Designing a minibinder against the G domain of RsgA

This site asks a binder to cover hydrophobic strands and helices while also accommodating the loops around them, where charged side chains and backbone groups need either water or a polar partner. The target is the CP-type G domain of the small ribosomal subunit biogenesis GTPase RsgA from Prochlorococcus marinus. All structures and binding outcomes here are computed, and none has been checked by experiment.

Target sequence: KNLITRPPVANVTDVIIVVSLLDPSFDLNQVSRFLMKAEETGLKVTIVLTKRDLIDEKILEKYDKKLQTWGYQPIPISIVNGEGIQKLSARLKSMKLGVLCGPSGVGKSSLINYLLPKISIPIGKLSKKLKRGRHTTRHVELFSIYSDSFIADTPGFNKP

Starting binder, 67 residues: GDEEEEEYEKEILKMKSAALIVMAQLFPDDPSEDDRKELREMIEDVKEVLAENGIDYDDVKREALGQ

Predicted starting complex, target first:
């Protein structure tokens, strides 16, 4: 039997927007445009702020307050010192199917390579008779967290 | 059996396709010509593969976008 994990539903429940606090610098206008597009999906939106270790608390509080004014509770994280990783892990576990999105360079790949092997199992290798499907969807990796939660990683784009 | 594995792979294909549809929705209004071409090719391939497996693209899109 080839049963590692069975997805319960194919529909997406959450969009996870990954942006960096530095390198590249946090850009409220760019983030607002991403948020407007994400809200058009009707999915729950989670904002992850990477590279928390590169800015001081006053700057983080400023960005955090601004996003909270817009109705979001962002999760600042650092893969260097581990800040926020437990909170992010808990949020990911609560999703049925979350899609990770974000511009190139924000540290999404580093976050995925750091976190997902610790809390998830990659799934969704397609057989050779779905060879065309493997080519088409090669840019999407699926991960199972505790059998009830799934995360999909998607490619980044250079121009937000 | 083979039917169970086929259904599992169809669900995986639907999940990956839904993720691409969601990501395409977030795509900037004026993407570069290269990114726009690549996205169109991905979406066209998704439509063809879903159809070959008896899966309605519009149903997957509707579920992915909460409609």
């Amino acid at each position: 039997k080839n049963l590692i994990t069975r997805p319960p539903v194919a529909n997406v429940t959450d969009v996870i927007i990954v942006v960096s606090l530095l390198d590249p610098s946090f850009d409220l206008n760019q983030v607002s445009r991403f948020l407007m597009k994400a809200e058009e999906t009707g999915l729950k939106v989670t904002i992850v702020l990477t590279k928390r270790d590169l800015i001081d608390e006053k700057i983080l509080e400023k960005y955090d307050k601004k996003l909270q004014t817009w109705g979001y509770q962002p999760i600042p994280i650092s893969i260097v010192n581990g800040e926020g990783i437990q909170k992010l892990s808990a949020r990911l576990k609560s999703m049925k199917l979350g899609v990770l999105c974000g511009p190139s360079g924000v540290g999404k790949s580093s976050l995925i390579n750091y976190l997902l092997p610790k809390i998830s199992i990659p799934i969704g290798k397609l057989s050779k008779k779905l060879k065309r499907g493997r080519h088409t969807t090669r840019h999407v990796e699926l991960f199972s967290i505790y059998s009830d939660s799934f995360i999909a990683d998607t490619p980044g784009f250079n121009k937000p | 059996g083979d039917e169970e594995e086929e259904e599992y792979e169809k669900e995986i294909l639907k999940m990956k396709s839904a993720a691409l549809i969601v990501m395409a929705q977030l795509f900037p209004d004026d993407p570069s010509e290269d990114d726009r071409k690549e996205l169109r090719e991905m979406i066209e391939d998704v439509k063809e593969v879903l159809a070959e497996n008896g899966i309605d693209y519009d149903d997957v899109k509707r579920e992915a976008l909460g409609q």

The binder's first helix supplies most of the starting interface, laying I12, M15, A19 and V22 across a surface that includes target L97, V99 and L142. Its second helix runs beside the target loop around R132, and its third reaches target N11 and T41. Each step edits the incumbent, the best design so far, and is judged against it.

1. P31M is predicted to be neutral. Neither proline nor methionine makes a lasting contact with the target from this binder loop position, which probably explains the indifference. The starting design remains the incumbent.

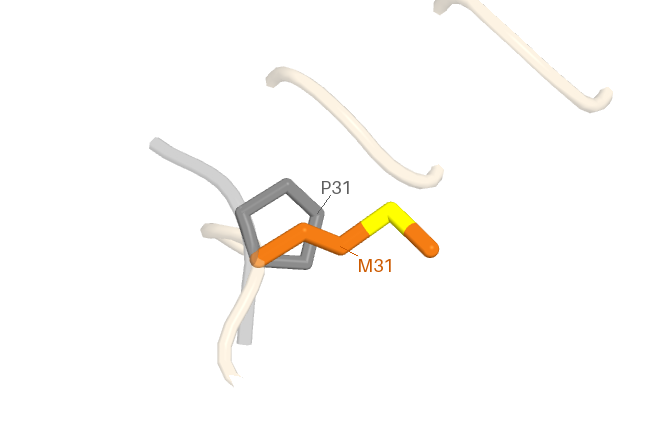
P31M, with no target residue near enough to draw; close-ups show the old side chain in gray, the new in orange and target residues in blue. Dashes in these pictures mark polar contacts in a single prediction; the text follows the consensus of the predictions, so the two can differ.

2. Q25M is predicted to improve binding. Near the end of helix 1, glutamine hydrogen-bonds to target E40 and rests against T41, while methionine keeps only the T41 contact. Binder L13 also gains target T137, and binder A18 gains target A10. Nonpolar packing may be worth more here than a hydrogen bond that competes with water. The edit is carried forward.

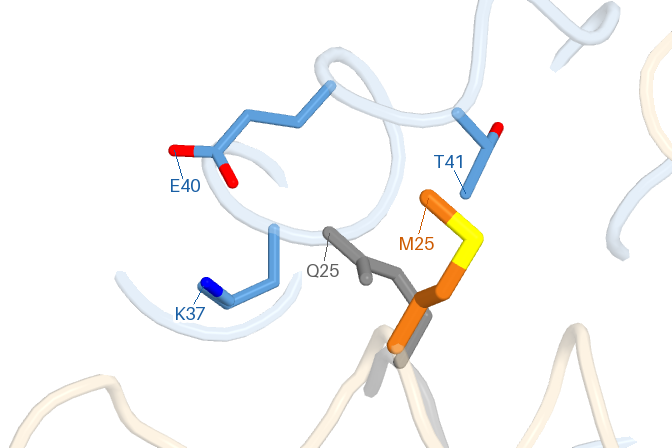
Q25M beside target K37, E40 and T41.

3. Y8E+M23Q gives a slight predicted loss and is dropped. In helix 1, Y8 only grazes the target, and E8 finds no stable partner. M23 lies against target C101, T154, F157 and N158; glutamine loses C101 and N158 but hydrogen-bonds to T154 and the P155 backbone. Those bonds may not quite repay desolvating an amide, though either edit could be responsible.

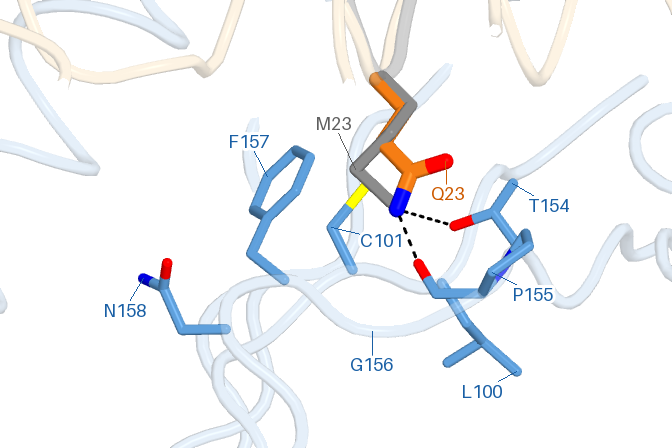
M23Q among target C101, T154, P155 and F157.

4. K10I+M15Q is predicted to impair binding, so the incumbent stands. Binder position 10 merely brushes target L130 with either residue. M15, midway along helix 1, meets target V9, L142 and F150. Glutamine keeps L142 and trades the others for P7, L97 and a hydrogen bond to the P8 backbone. Polarity in a hydrophobic patch is the likelier cause, but the edits are not separated.

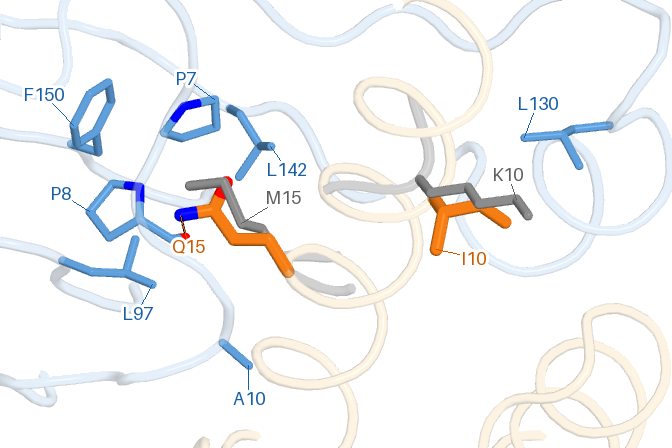
M15Q and K10I with target P8, L97, L130, L142 and F150.

5. K16H+S17K is predicted to be strongly deleterious and is discarded. In the incumbent, K16 extends from helix 1 along target T137, V140 and L142 and hydrogen-bonds to the backbone of G124 and V140, while binder S17 hardly reaches the target. The variant cannot be placed reliably, so its contacts are unknown. Histidine may be too short to replace lysine, or K17 may crowd the target.

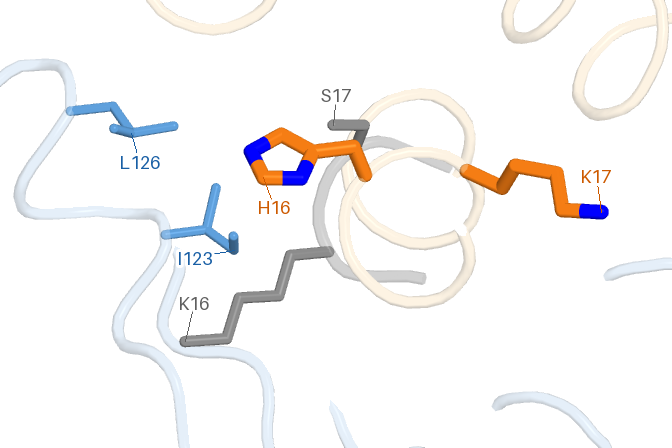
K16H+S17K near target I123 and L126, with the old binder superimposed on the new pose.

6. With M42E, the design is expected to be a weaker binder. This helix 2 methionine contacts target F157; glutamate retains that contact and adds H139, while binder A19 loses target V99. A carboxylate may be costly to shield beside a phenyl ring. M42 stays.

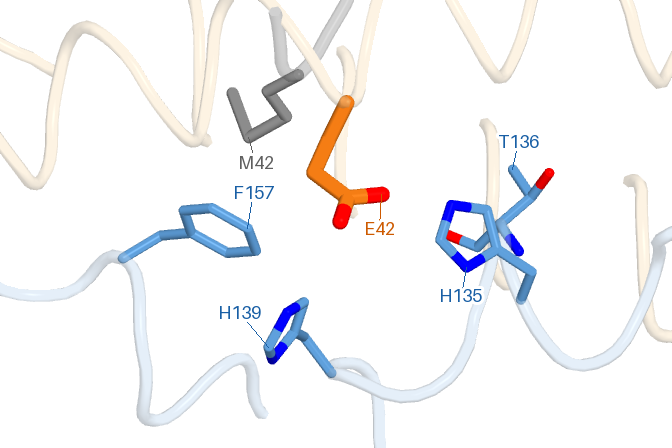
M42E with target H135, T136, H139 and F157.

7. E48N leaves predicted binding about the same. Neither side chain engages the target consistently from this part of helix 2, and contacts gained and lost elsewhere appear to cancel. The edit is not kept.

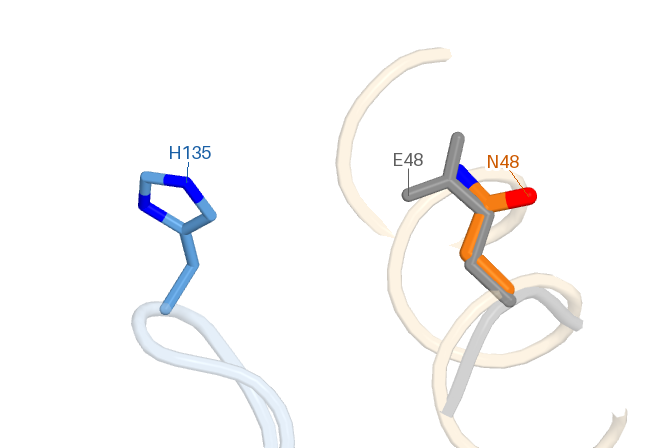
E48N near target H135.

8. E7D+E63L is a predicted loss and is set aside. Binder position 7 stays at the fringe of the interface. In helix 3, leucine keeps the contact with target A10 and adds N11 and a backbone hydrogen bond to V12. However, binder A64 loses its own backbone bond to target V12, and binder L26 loses target A38. The new contacts may therefore reflect a slip that costs packing elsewhere.

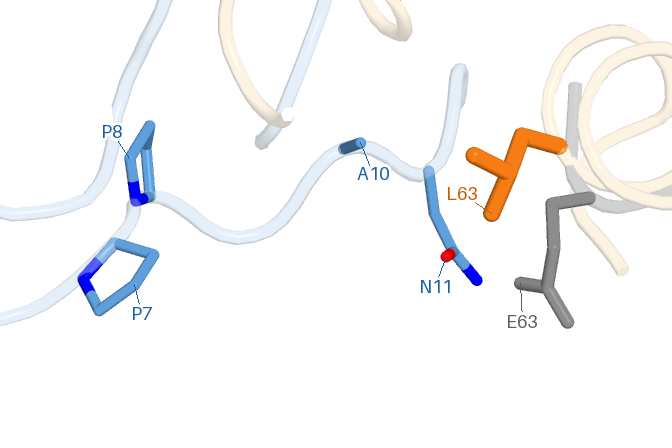
E63L with target P7, P8, A10 and N11.

9. M15W+V46S is predicted to be neutral. Tryptophan keeps methionine's partners and adds target L97, I123 and a hydrogen bond to the V9 backbone. In helix 2, serine gives up valine's marginal contact with target T137, and elsewhere binder E9 loses its bonds to target S127. The patch seems to have room for a large aromatic, though any benefit may be offset. The incumbent is unchanged.

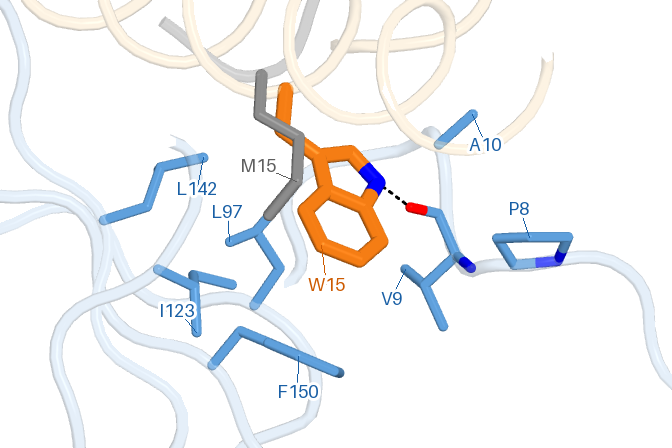
M15W among target V9, L97, I123, L142 and F150.

10. The M25F+P31M design is predicted to bind more tightly. Where methionine touches only target T41, phenylalanine spans K37, E40 and T41, plausibly covering the nonpolar portions of these polar side chains. The binder shifts, bringing its V22 against target V15 and V99. M31 still has no persistent partner, and its neutral result in step 1 points to F25 as the likely source of the gain. Both edits enter the incumbent.

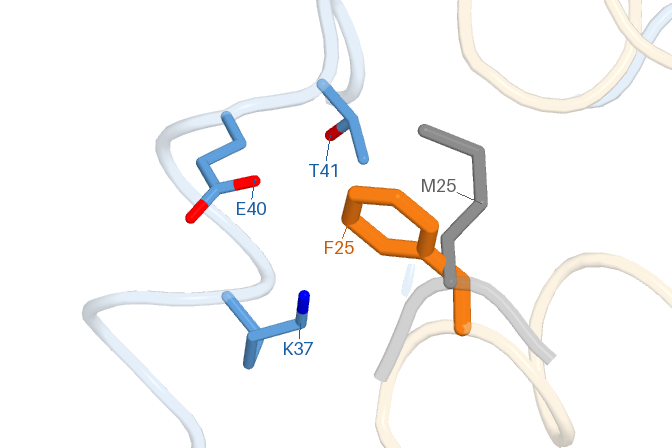
M25F beside target K37, E40 and T41.

11. S17A+V49K brings a slight predicted gain, and both edits are kept. Alanine loses serine's faint contact with target T137. In helix 2, valine sits against target R132 and G133, whereas lysine lies along L130 and K131 and hydrogen-bonds to the L130 backbone. That reach to a loop carbonyl could explain the gain, although neither edit is tested alone.

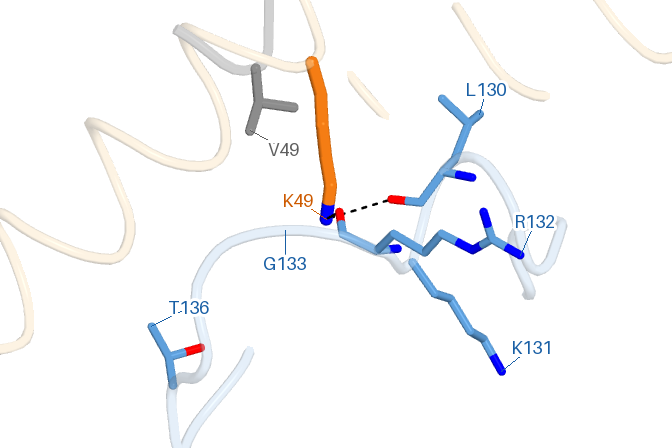
V49K with target L130, K131, R132 and G133.

12. F25L+S32D is predicted to be deleterious. Leucine retains target T41 but no longer covers K37 or E40. In the binder loop, S32 shares a backbone hydrogen bond with target N158, while aspartate only skims K159 and P160. The binder also moves. Either lost interaction could matter, and both edits are dropped.

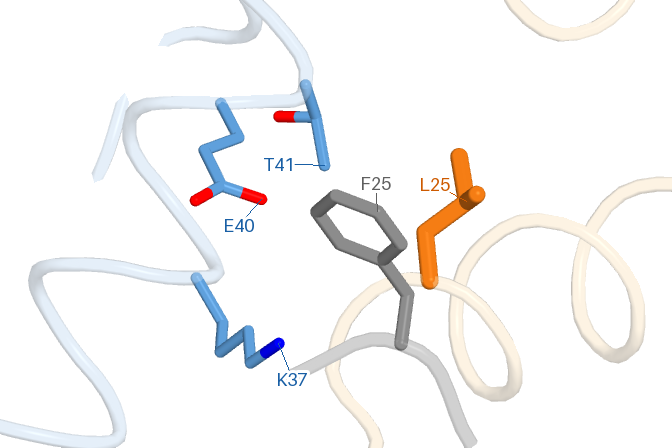
F25L beside target K37, E40 and T41.

13. E38T makes no appreciable difference to predicted binding. From helix 2, glutamate hydrogen-bonds to target T137 and the R138 backbone and forms a salt bridge with R138; threonine simply leans on R138. These polar interactions may earn little more than they cost in desolvation. The incumbent keeps E38.

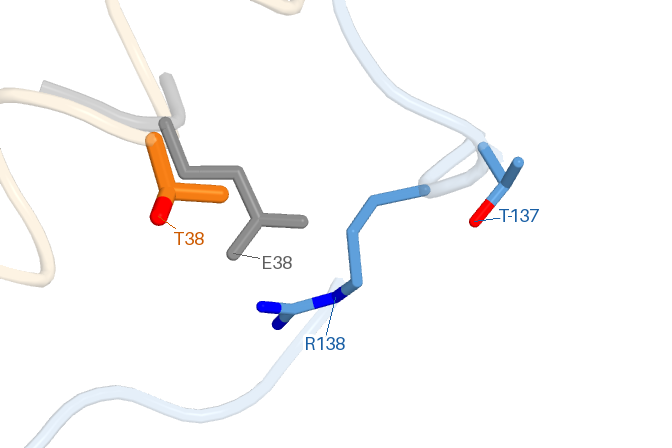
E38T with target T137 and R138.

14. F27L is predicted to impair binding. Just beyond helix 1, phenylalanine nestles among target F34, C101 and F157, and leucine reaches only F157. Binder L26 picks up target F34 and C101, apparently without compensating. This single edit suggests that the cluster prefers the size and flat face of a ring, and F27 stays.

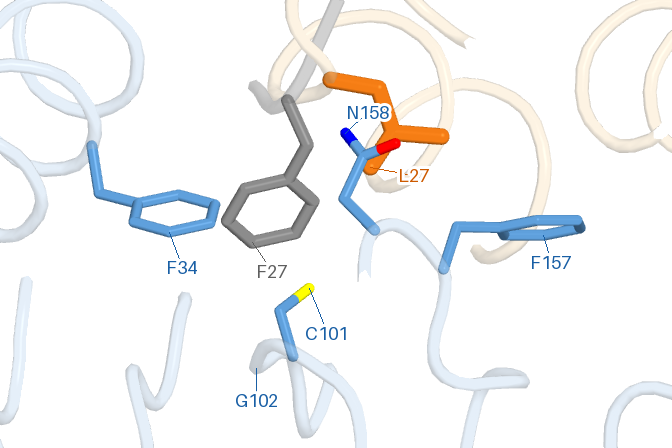
F27L among target F34, C101 and F157.

15. The E9I variant is predicted to bind more weakly and is not kept. Early in helix 1, glutamate contacts target L126, S127 and L130 and hydrogen-bonds to both the side chain and backbone of S127. Isoleucine touches target S127 and K129 but cannot supply those bonds. Binder K16 also loses its bond to target G124, suggesting that E9 helps seat the helix against this loop.

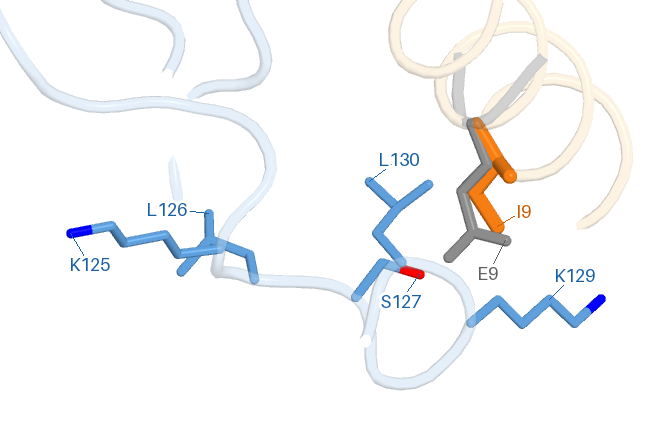
E9I with target L126, S127, K129 and L130.

16. Y8L+E9V comes out as a predicted loss. Leucine settles against target I4 and P7, where tyrosine has only glancing contacts, but valine keeps just L130 of glutamate's target partners. Binder I12 also parts from target G124 and L126. As in step 15, the missing bonds to target S127 are a plausible cause. Neither edit is retained.

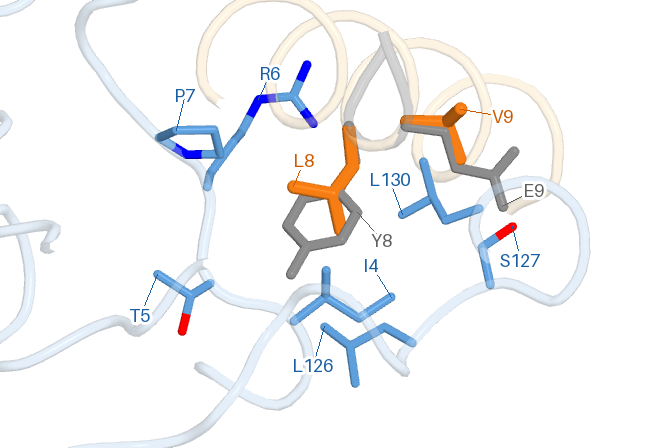
Y8L+E9V with target I4, P7, S127 and L130.

17. D29F+D35V is expected to make a weaker binder and is discarded. Binder loop position 29 scarcely meets the target either way. D35, in helix 2, forms a salt bridge with target R138 and hydrogen-bonds to the side chain and backbone of N158; valine preserves only its packing against F157. Losing that network probably hurts, though a largely unused phenylalanine could contribute.

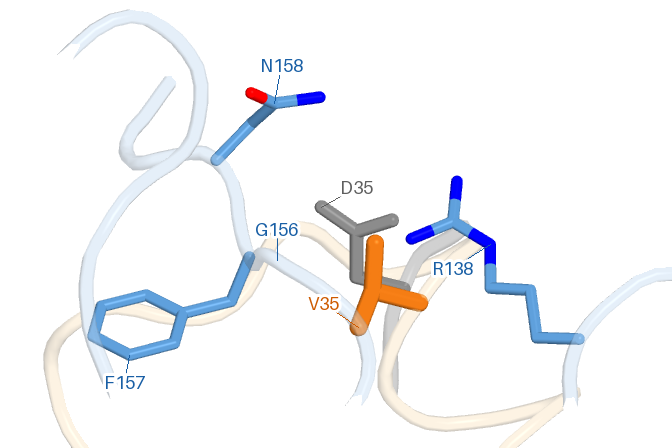
D35V with target R138, F157 and N158.

18. E9M+E11L is predicted to be deleterious, leaving the incumbent in place. In helix 1, L11 makes firmer contact with target R6 than glutamate does, while M9 touches target S127 without the hydrogen bonds. Binder I12 again loses target L126. The edits are not separated, but the pattern suggests that a long, flexible side chain cannot stand in for the carboxylate at position 9.

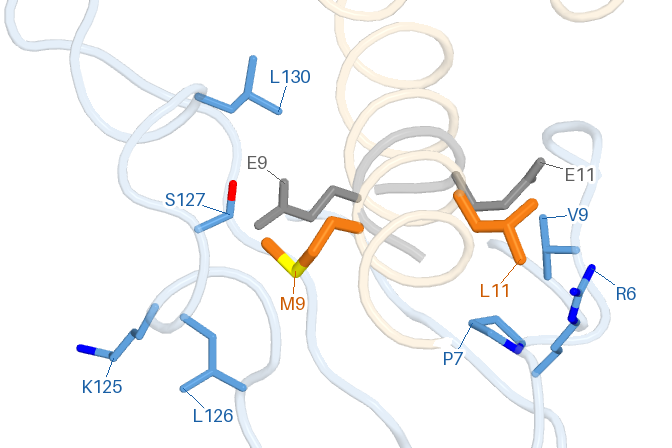
E9M+E11L with target R6, V9, L126 and S127.

The best design is the one from step 11, carrying S17A+Q25F+P31M+V49K relative to the start. It is predicted to be a far stronger binder than the starting design, and its interface is modelled with confidence.

Final binder: GDEEEEEYEKEILKMKAAALIVMAFLFPDDMSEDDRKELREMIEDVKEKLAENGIDYDDVKREALGQ

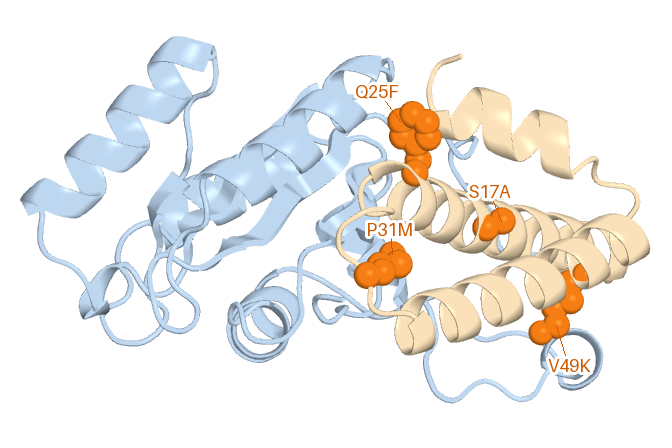
The final complex, with the target in pale blue, the binder in pale orange and side chains that differ from the start as orange spheres.

The predictions favor a hydrophobic face on helix 1 with polar anchors around it. Binder I12, M15, A19, V22, M23 and L26 form that face. Methionine suits positions 15 and 23, and tryptophan appears tolerated at 15. Phenylalanine is favored at 25, across target K37, E40 and T41, and at 27, among target F34, C101 and F157.

At the target's loops, the predictions favor side chains that reach backbone groups: binder E9 to target S127, binder K16 to target G124, binder D35 to target N158 and, more tentatively, binder K49 to target L130. Only E9 among these has support from a single edit. Binder positions 31, 38 and 48 look permissive for the substitutions tried, so a modelled salt bridge need not be essential.

The predictions argue against nonpolar residues at binder position 9, leucine at 27 and glutamate at 42. With less certainty, because the edits come in pairs, they also disfavor glutamine at 15 or 23, leucine at 25, valine at 35 and especially K16H+S17K.